User: What surface of alpha-ribazole phosphatase does this 65-residue minibinder cover?

Target: MTELHLVRHGPTHAKTMVGWSDLPADLSDTAALSRLSDVLPTDGIVISSDLTRTITTADAIQGSRTRLPHDADLREIHFGDWELKKFTDIEAEDPDRIRAYWEHPGDVRPPNGESWNDVTTRVDRGIDRLLTNHAGQKLIVVVHFGVILTQIQRAERLTASEVFAHRIDNLSVTSIHIDDDWSLKRINHIA

Starting binder: MEELIKRLRSILFWKLHGDDDLYAEFERAAGDPKKVLEYLEKHKEEFRAMEEAVEEVKKELRKLA

Here is the predicted structure of the unmutated complex.
Amino acid sequence: MTELHLVRHGPTHAKTMVGWSDLPADLSDTAALSRLSDVLPTDGIVISSDLTRTITTADAIQGSRTRLPHDADLREIHFGDWELKKFTDIEAEDPDRIRAYWEHPGDVRPPNGESWNDVTTRVDRGIDRLLTNHAGQKLIVVVHFGVILTQIQRAERLTASEVFAHRIDNLSVTSIHIDDDWSLKRINHIA
Amino acid sequence: MEELIKRLRSILFWKLHGDDDLYAEFERAAGDPKKVLEYLEKHKEEFRAMEEAVEEVKKELRKLA
């Protein structure tokens, strides 16, 4: 049985679409980071995406745990030309595409970006590599809002619309136990 | 009320994903139908693209307020 503990990075405080844009996390709440580290498995293996906000959050909770190289397959959704724009500005510039994005979640892409199905395929590839290489171990995976939702969707066999109903806070833990089946044990746990 | 809030999260997902402060304000309101109605009205320009779906949920929230 492999344990997958998905951690959402610390807040960026951005008011724009942030996917592959490399904004830093606010890690000033050291008490919250300490509590988060304390509820994670002490024998866990830590990995993050290769974005600064997940790397520095992983650094903050790692303690004495083993650390794997970060993995670009674990990045947030790539918003392409929408990166660092407010939703309302995107609506003003490209109303037809943003409407299609909401009405048909799954295959619509931001220009030069990723659809929901694109990000799901990429993240599944990264997670499957971890599960193959670390079978029977406890994985602490410091990642992003969209990434966590892809794995909830996978574990529960949800549609995109159904999974989008979930609340995932910064510094939360979502835990999945994996053997023959995927068992979602907790969602959005705050220490 | 919990099902209405889940429905709102799904409708607003991409908007809330792009704005941490808007998201935090939504979740602070989520326990109270009157606060959710106030939040949706305060930010109605932010939610213009999904206005029809939001209005359907507001109709149900008014029954609880």
């Amino acid at each position: 049985m492999t344990e997958l503990h998905l951690v959402r990075h610390g807040p960026t405080h951005a008011k724009t679409m942030v996917g592959w844009s490399d904004l830093p996390a606010d890690l000033s709440d050291t008490a919250a980071l300490s509590r988060l580290s304390d509820v994670l498995p002490t024998d866990g293996i830590v990995i993050s995406s290769d974005l600064t906000r997940t790397i520095t959050t992983a650094d903050a909770i790692q303690g004495s745990r083993t650390r794997l190289p970060h993995d670009a397959d674990l990045r947030e959704i790539h918003f392409g030309d929408w990166e660092l724009k407010k939703f309302t500005d995107i609506e003003a510039e490209d109303p037809d595409r943003i409407r299609a994005y909401w009405e048909h979640p799954g295959d619509v892409r931001p220009p030069n970006g990723e659809s929901w199905n694109d990000v799901t395929t990429r993240v599944d590839r990264g997670i499957d590599r971890l599960l193959t290489n670390h079978a029977g171990q406890k994985l602490i995976v410091v990642v992003h809002f969209g990434v966590i939702l892809t794995q909830i969707q996978r574990a529960e066999r949800l549609t995109a619309s159904e999974v989008f109903a979930h609340r995932i806070d910064n510094l939360s833990v979502t835990s999945i136990h994996i053997d023959d089946d995927w068992s979602l044990k907790r969602i959005n746990h705050i220490a | 009320m919990e099902e209405l809030i889940k429905r709102l999260r799904s409708i607003l997902f991409w908007k809330l994903h792009g704005d941490d402060d808007l998201y935090a304000e939504f979740e602070r309101a989520a326990g109270d139908p009157k606060k959710v109605l106030e939040y949706l009205e305060k930010h109605k320009e932010e939610f213009r693209a999904m206005e029809e779906a939001v209005e359907e949920v507001k109709k149900e929230l008014r029954k609880l307020a």

Expert: It covers a largely aromatic patch formed by the target's Phe79, Phe87, Tyr101, Trp102, Phe145 and Phe164, bordered by charged residues such as Lys15, Glu91 and Arg167. The binder meets it with two helices and nearby loop residues. Every effect described here rests on how a model rates a predicted interface, so structures and outcomes alike are computed, not measured.

User: The starting binder is the working design for now. Its Phe13 rests against target Phe145, Leu149 and Phe164. What does p.Phe13Ser do?

Expert: Predicted binding is about the same, so the mutation is not kept. Serine touches only target Phe164, but also hydrogen-bonds to its backbone, which may offset the lost packing.

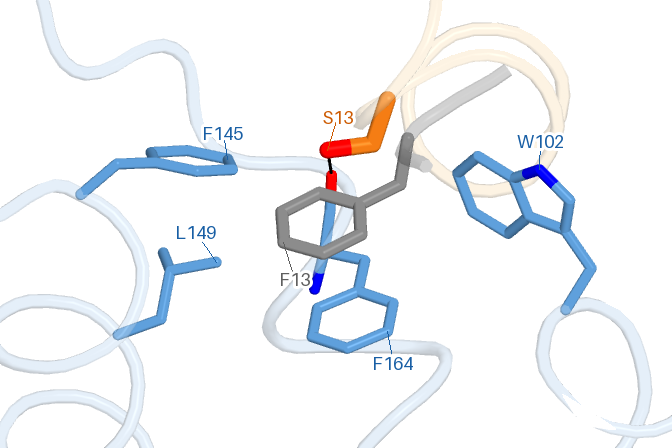
The p.Phe13Ser site, with the old side chain gray, the new one orange, and target residues including Phe145, Leu149 and Phe164 blue. Each close-up shows one of several predicted models, with close polar atoms joined by dashes; some don't hold up in repeat predictions, and the text doesn't count them.

User: Binder Ala49 sits in a loop, touching target Glu91. What about p.Ala49Met?

Expert: This variant is predicted to bind much more tightly and becomes the working design. Methionine still touches target Glu91, reaches Ile98, Arg99 and Trp102, and hydrogen-bonds to Arg99 through its backbone. Its long, flexible side chain probably covers nonpolar surface beyond alanine's reach.

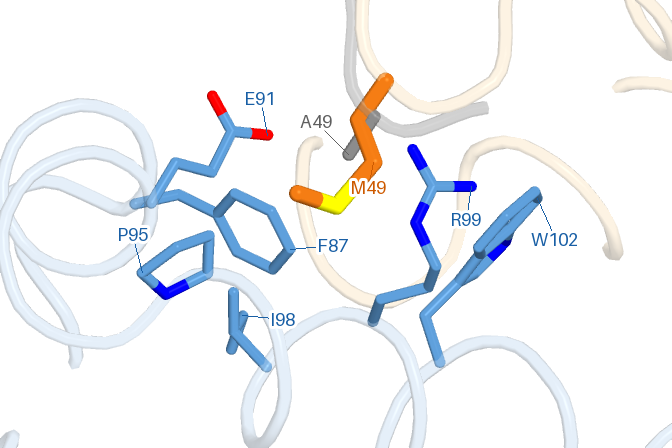
The p.Ala49Met site with target Glu91, Ile98, Arg99 and Trp102.

User: In the binder's first helix, Lys6 contacts target Ala165. How does p.Lys6Arg fare?

Expert: It is predicted to leave binding essentially unchanged, and lysine stays. Arginine makes the same contact, as seems reasonable for another long, positive side chain.

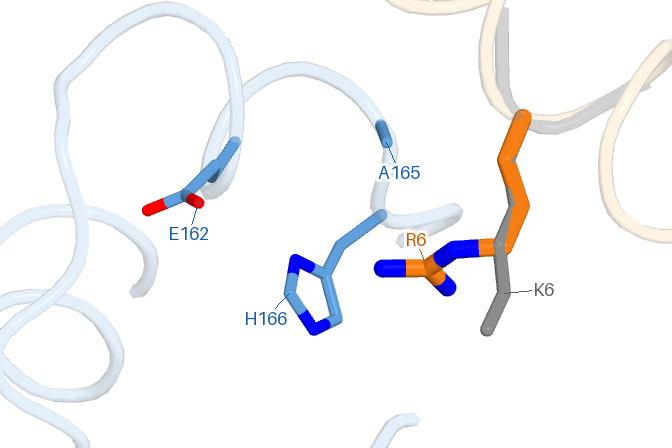
The p.Lys6Arg site with target Glu162, Ala165 and His166.

User: Binder Asp19, between the first two helices, lies against target Lys15. What happens with p.Asp19Pro?

Expert: The mutation is predicted to impair binding severely and is dropped. The variant cannot be placed reliably on the target, so its contacts are unknown. Proline restricts the backbone and might distort this turn.

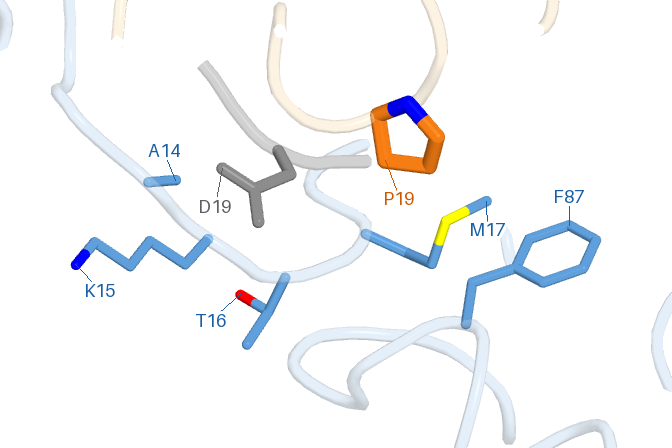
The p.Asp19Pro variant overlaid on the earlier design's pose, near target Ala14, Lys15 and Thr16.

User: What if p.Phe13Asn replaces the binder ring that meets target Phe145, Leu149 and Phe164?

Expert: That design is predicted to bind far worse, so phenylalanine remains. Asparagine touches target Phe164 and hydrogen-bonds to the Trp102 backbone. Lost packing alone cannot explain this, since serine gives up the same contacts. Burying a larger polar group may cost more.

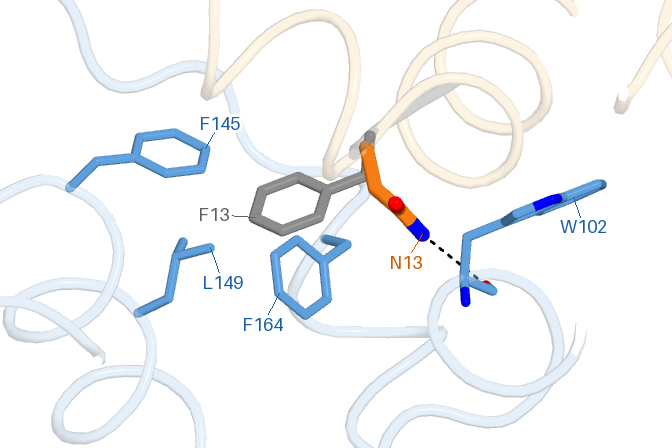
The p.Phe13Asn site with target Trp102, Phe145, Leu149 and Phe164.

User: Binder Ser10 hydrogen-bonds to the backbone of target Ser161 and touches Phe164 and Ala165. What does p.Ser10Tyr give?

Expert: It is predicted to bind much more weakly and is set aside. Tyrosine contacts target Ser161 and Phe164 but loses the hydrogen bond and the Ala165 contact. The helix probably runs too close to the target here for a bulky ring.

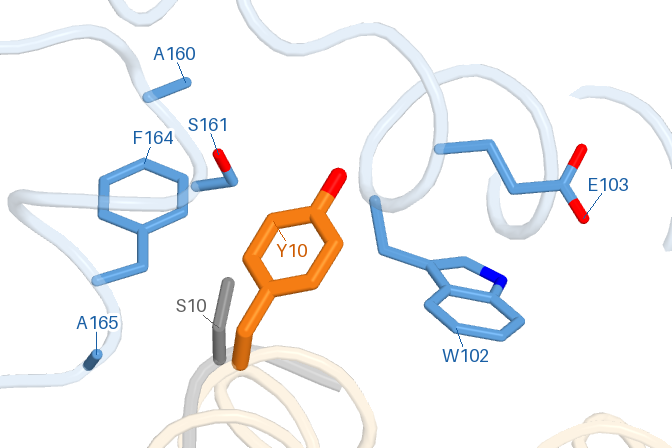
The p.Ser10Tyr site with target Ser161, Phe164 and Ala165.

User: Binder Gly18 shares a backbone hydrogen bond with target Thr16. And p.Gly18Gln?

Expert: Glutamine is predicted to impair binding greatly, so glycine stays. The bond survives, and new contacts form with target Met17 and Phe87, but binder Asp20 loses its hold on target His13 and Ala14. Making room for a side chain may shift the neighboring turn.

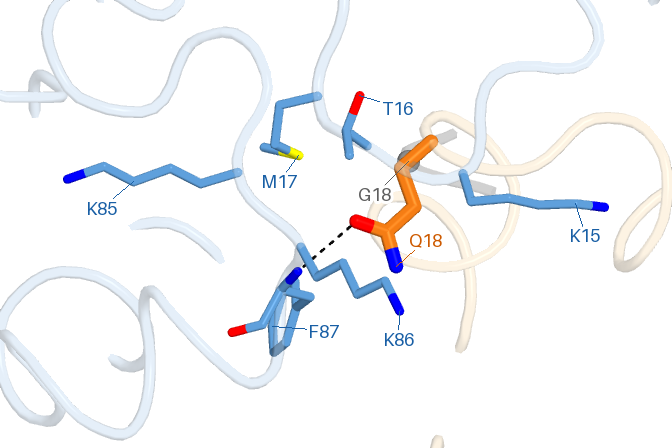
The p.Gly18Gln site with target Thr16, Met17 and Phe87.

User: Binder Arg9 lies along target Ala165, His166 and Arg167, hydrogen-bonding to the Ala165 backbone. How does the p.Arg9Trp trial go?

Expert: The variant is predicted to bind much worse and is not kept. Tryptophan touches target Ala165 and Arg167 without the hydrogen bond, while binder Lys6 and Ser10 lose packing. The rigid ring may push this stretch of helix away.

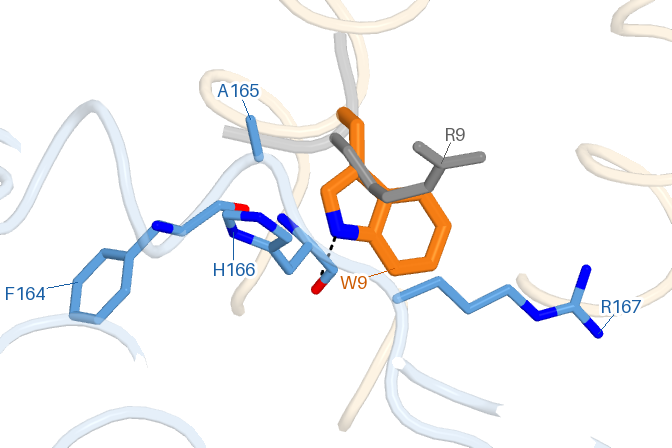
The p.Arg9Trp site with target Ala165, His166 and Arg167.

User: Asp20 starts the binder's second helix and hydrogen-bonds to the backbone of target His13 and Ala14. What about p.Asp20His?

Expert: It is predicted to bind more weakly, so aspartate remains. Histidine bonds to target His13 and retains the main-chain link to Ala14, but its side chain no longer engages the target backbone. A compact carboxylate probably suits that loop better.

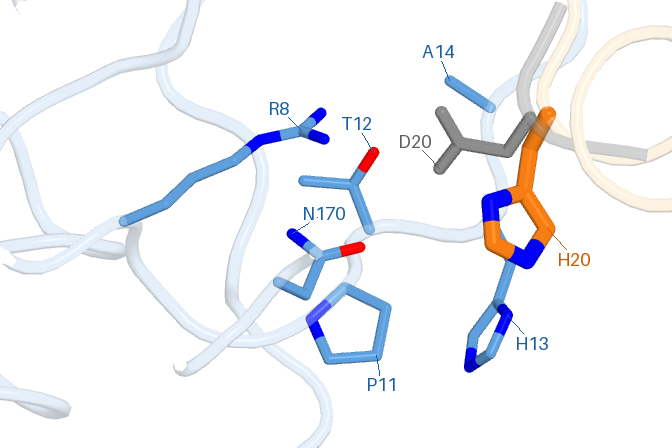
The p.Asp20His site with target Thr12, His13 and Ala14.

User: Binder Glu27 forms a salt bridge with target Arg167. What follows from p.Glu27Tyr?

Expert: This mutation is predicted to impair binding sharply and is discarded. Tyrosine still lies against the arginine but cannot pair with its charge, which is the likely cost.

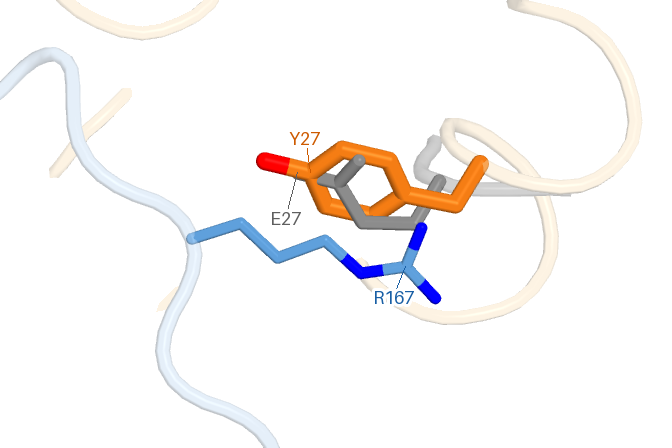
The p.Glu27Tyr site with target Arg167.

User: Binder Asp21 touches target Lys15 and pairs with its charge. What does p.Asp21Leu do?

Expert: With leucine, the design is predicted to bind worse, so aspartate stays. Contact with the lysine persists without the salt bridge, suggesting that charge matters here too.

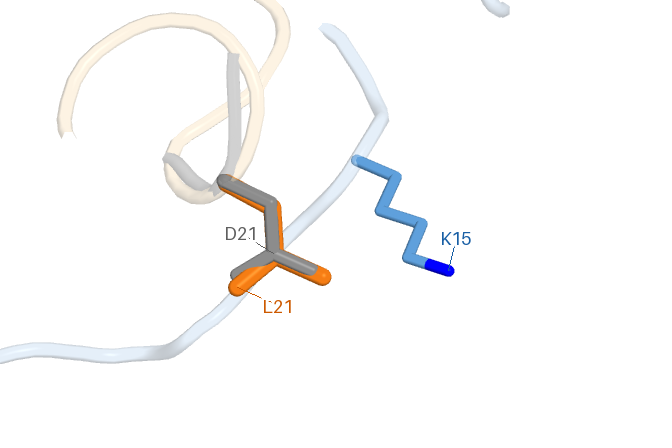
The p.Asp21Leu site with target Lys15.

User: The backbone of binder Ile11 hydrogen-bonds to target Trp102. How does p.Ile11Phe compare?

Expert: It is predicted to bind more weakly and is not adopted. Phenylalanine only grazes target Trp102, and the hydrogen bond disappears. The larger side chain may nudge the backbone out of position.

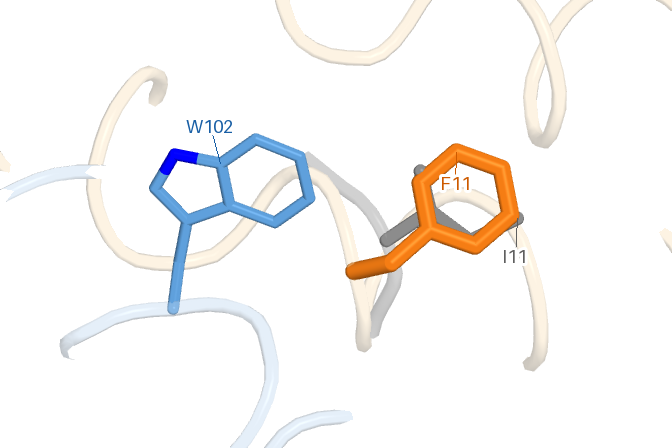
The p.Ile11Phe site with target Trp102.

User: Binder His17 hydrogen-bonds to target Glu76 and sits against Phe79 and Phe145. What happens with p.His17Asn?

Expert: The variant is predicted to bind far more weakly, leaving the working design unchanged. Of those three target partners, asparagine keeps only Phe145. It may be too small to fill the site, though this trial cannot separate lost packing from the lost hydrogen bond.

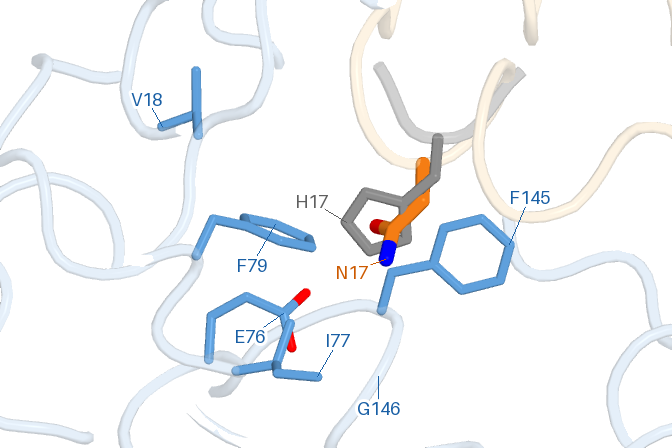
The p.His17Asn site with target Glu76, Phe79 and Phe145.

User: Back at binder Phe13, beside target Phe145, Leu149 and Phe164, what does p.Phe13Trp give?

Expert: It is predicted to impair binding substantially and is dropped. Tryptophan touches target Ile77 and Phe164 but leaves Phe145 and Leu149, and binder Asp20 trades its contacts for others. Its bulk may alter how the binder sits. Given the serine and asparagine results, neither size nor hydrophobicity alone explains this position.

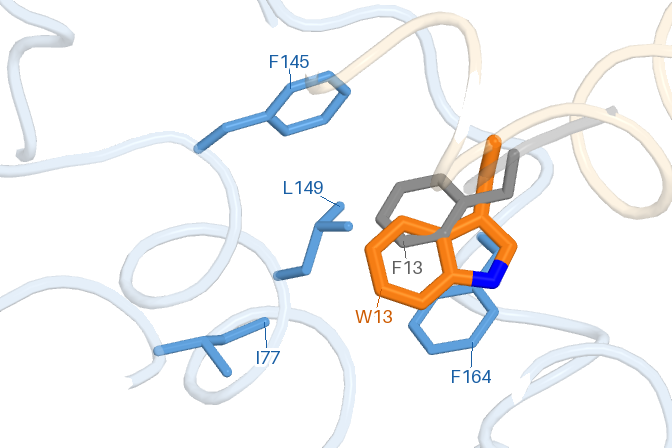
The p.Phe13Trp site with target Ile77, Phe145, Leu149 and Phe164.

User: And p.His17Phe, at the binder histidine that bonds to target Glu76 and touches Phe79 and Phe145?

Expert: This is predicted to improve binding, and it joins Met49 in the working design. Phenylalanine contacts all three target residues with no hydrogen bond. Together with the asparagine result, that suggests a ring filling this aromatic site matters more than the polar bond.

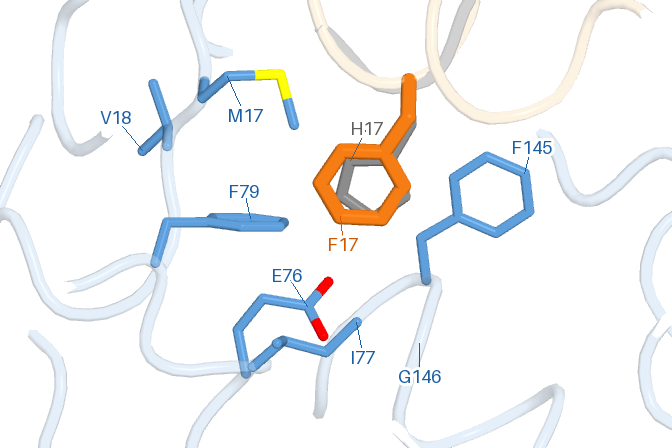
The p.His17Phe site with target Glu76, Phe79 and Phe145.

User: Binder Trp14 nestles among target Ile77, Phe79, Phe87, Tyr101, Trp102 and Phe164. What about p.Trp14Pro?

Expert: The result is predicted to bind much worse, so tryptophan stays. Proline reaches only target Phe87 and Trp102. It probably leaves the pocket underfilled and, lacking a backbone amide hydrogen, may also disrupt the helix.

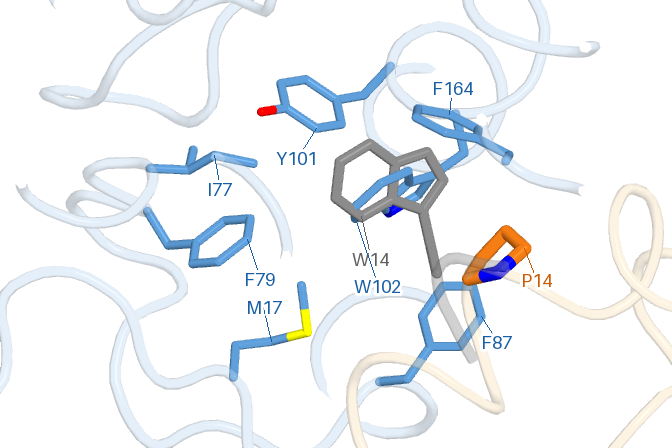
The p.Trp14Pro site with target Ile77, Phe79, Phe87, Tyr101, Trp102 and Phe164.

User: Binder Met50 touches target Trp102 from a loop. How does p.Met50Phe fare?

Expert: It is predicted to bind about as well, and methionine is retained. Phenylalanine adds contact with target Phe87, while binder Lys15 loses a salt bridge to target Glu91. Gains and losses may cancel.

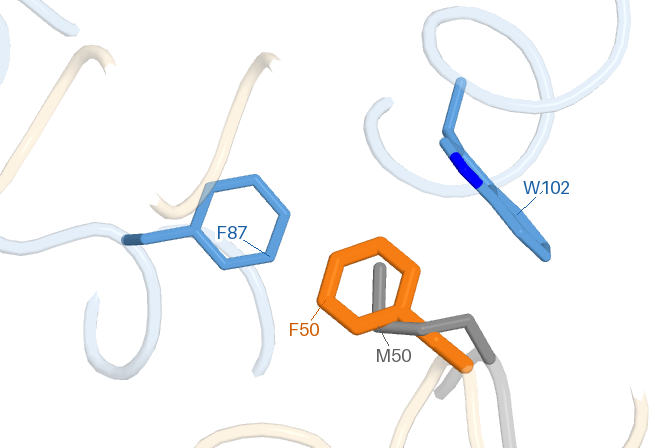
The p.Met50Phe site with target Phe87 and Trp102.

User: Binder Tyr23 leans on target Phe145 and hydrogen-bonds to the backbone of target Ile168. What does p.Tyr23Phe do?

Expert: Predicted binding hardly changes, so tyrosine stays. Phenylalanine keeps the ring contact without the hydrogen bond, suggesting that the hydroxyl contributes little.

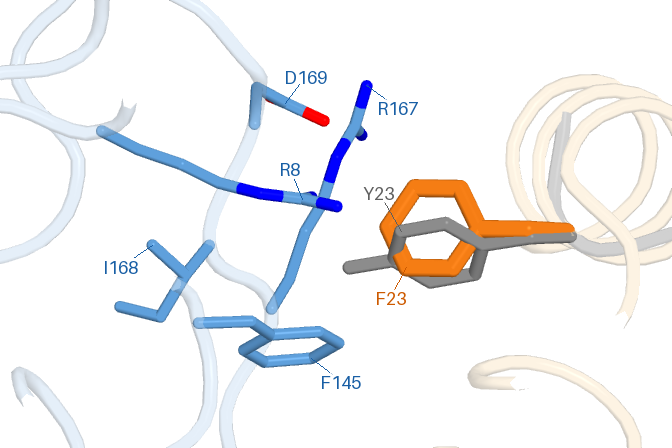
The p.Tyr23Phe site with target Phe145 and Ile168.

User: Which design comes out best overall?

Expert: The one carrying p.His17Phe/p.Ala49Met. It is predicted to bind much more tightly than the starting binder, and its interface is modelled with confidence.

Final binder: MEELIKRLRSILFWKLFGDDDLYAEFERAAGDPKKVLEYLEKHKEEFRMMEEAVEEVKKELRKLA

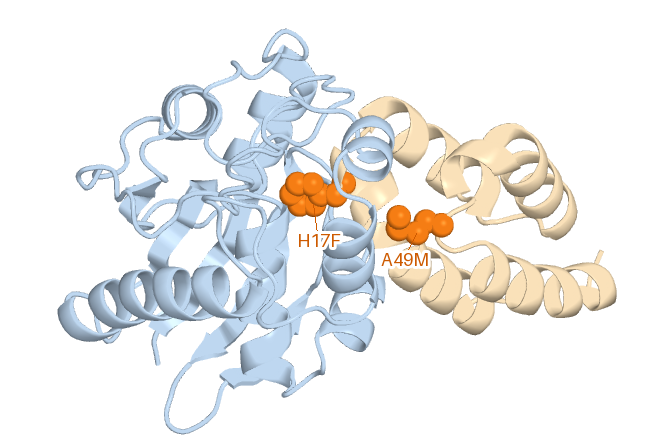
The whole final complex, with the target pale blue, the binder pale orange and the p.His17Phe/p.Ala49Met side chains as orange spheres.

User: So what does this target want from a binder?

Expert: The predictions favor well-fitted nonpolar side chains: tryptophan at binder position 14 in the aromatic pocket, phenylalanine at 17 against target Phe79 and Phe145, and methionine at 49 reaching target Ile98 and Trp102. Around that core, they favor binder Arg9 and Asp20 for hydrogen bonds to the target backbone, and acidic residues at 21 and 27 opposite target Lys15 and Arg167. Binder positions 10 and 18 appear best kept small.

Similar side chains are tolerated at binder positions 6, 23 and 50, while 13 accepts phenylalanine or serine but neither asparagine nor tryptophan. The predictions argue against proline at 14 or 19, large rings at 9, 10 or 11, a small polar residue at 17, and giving up the acidic side chains at the rim.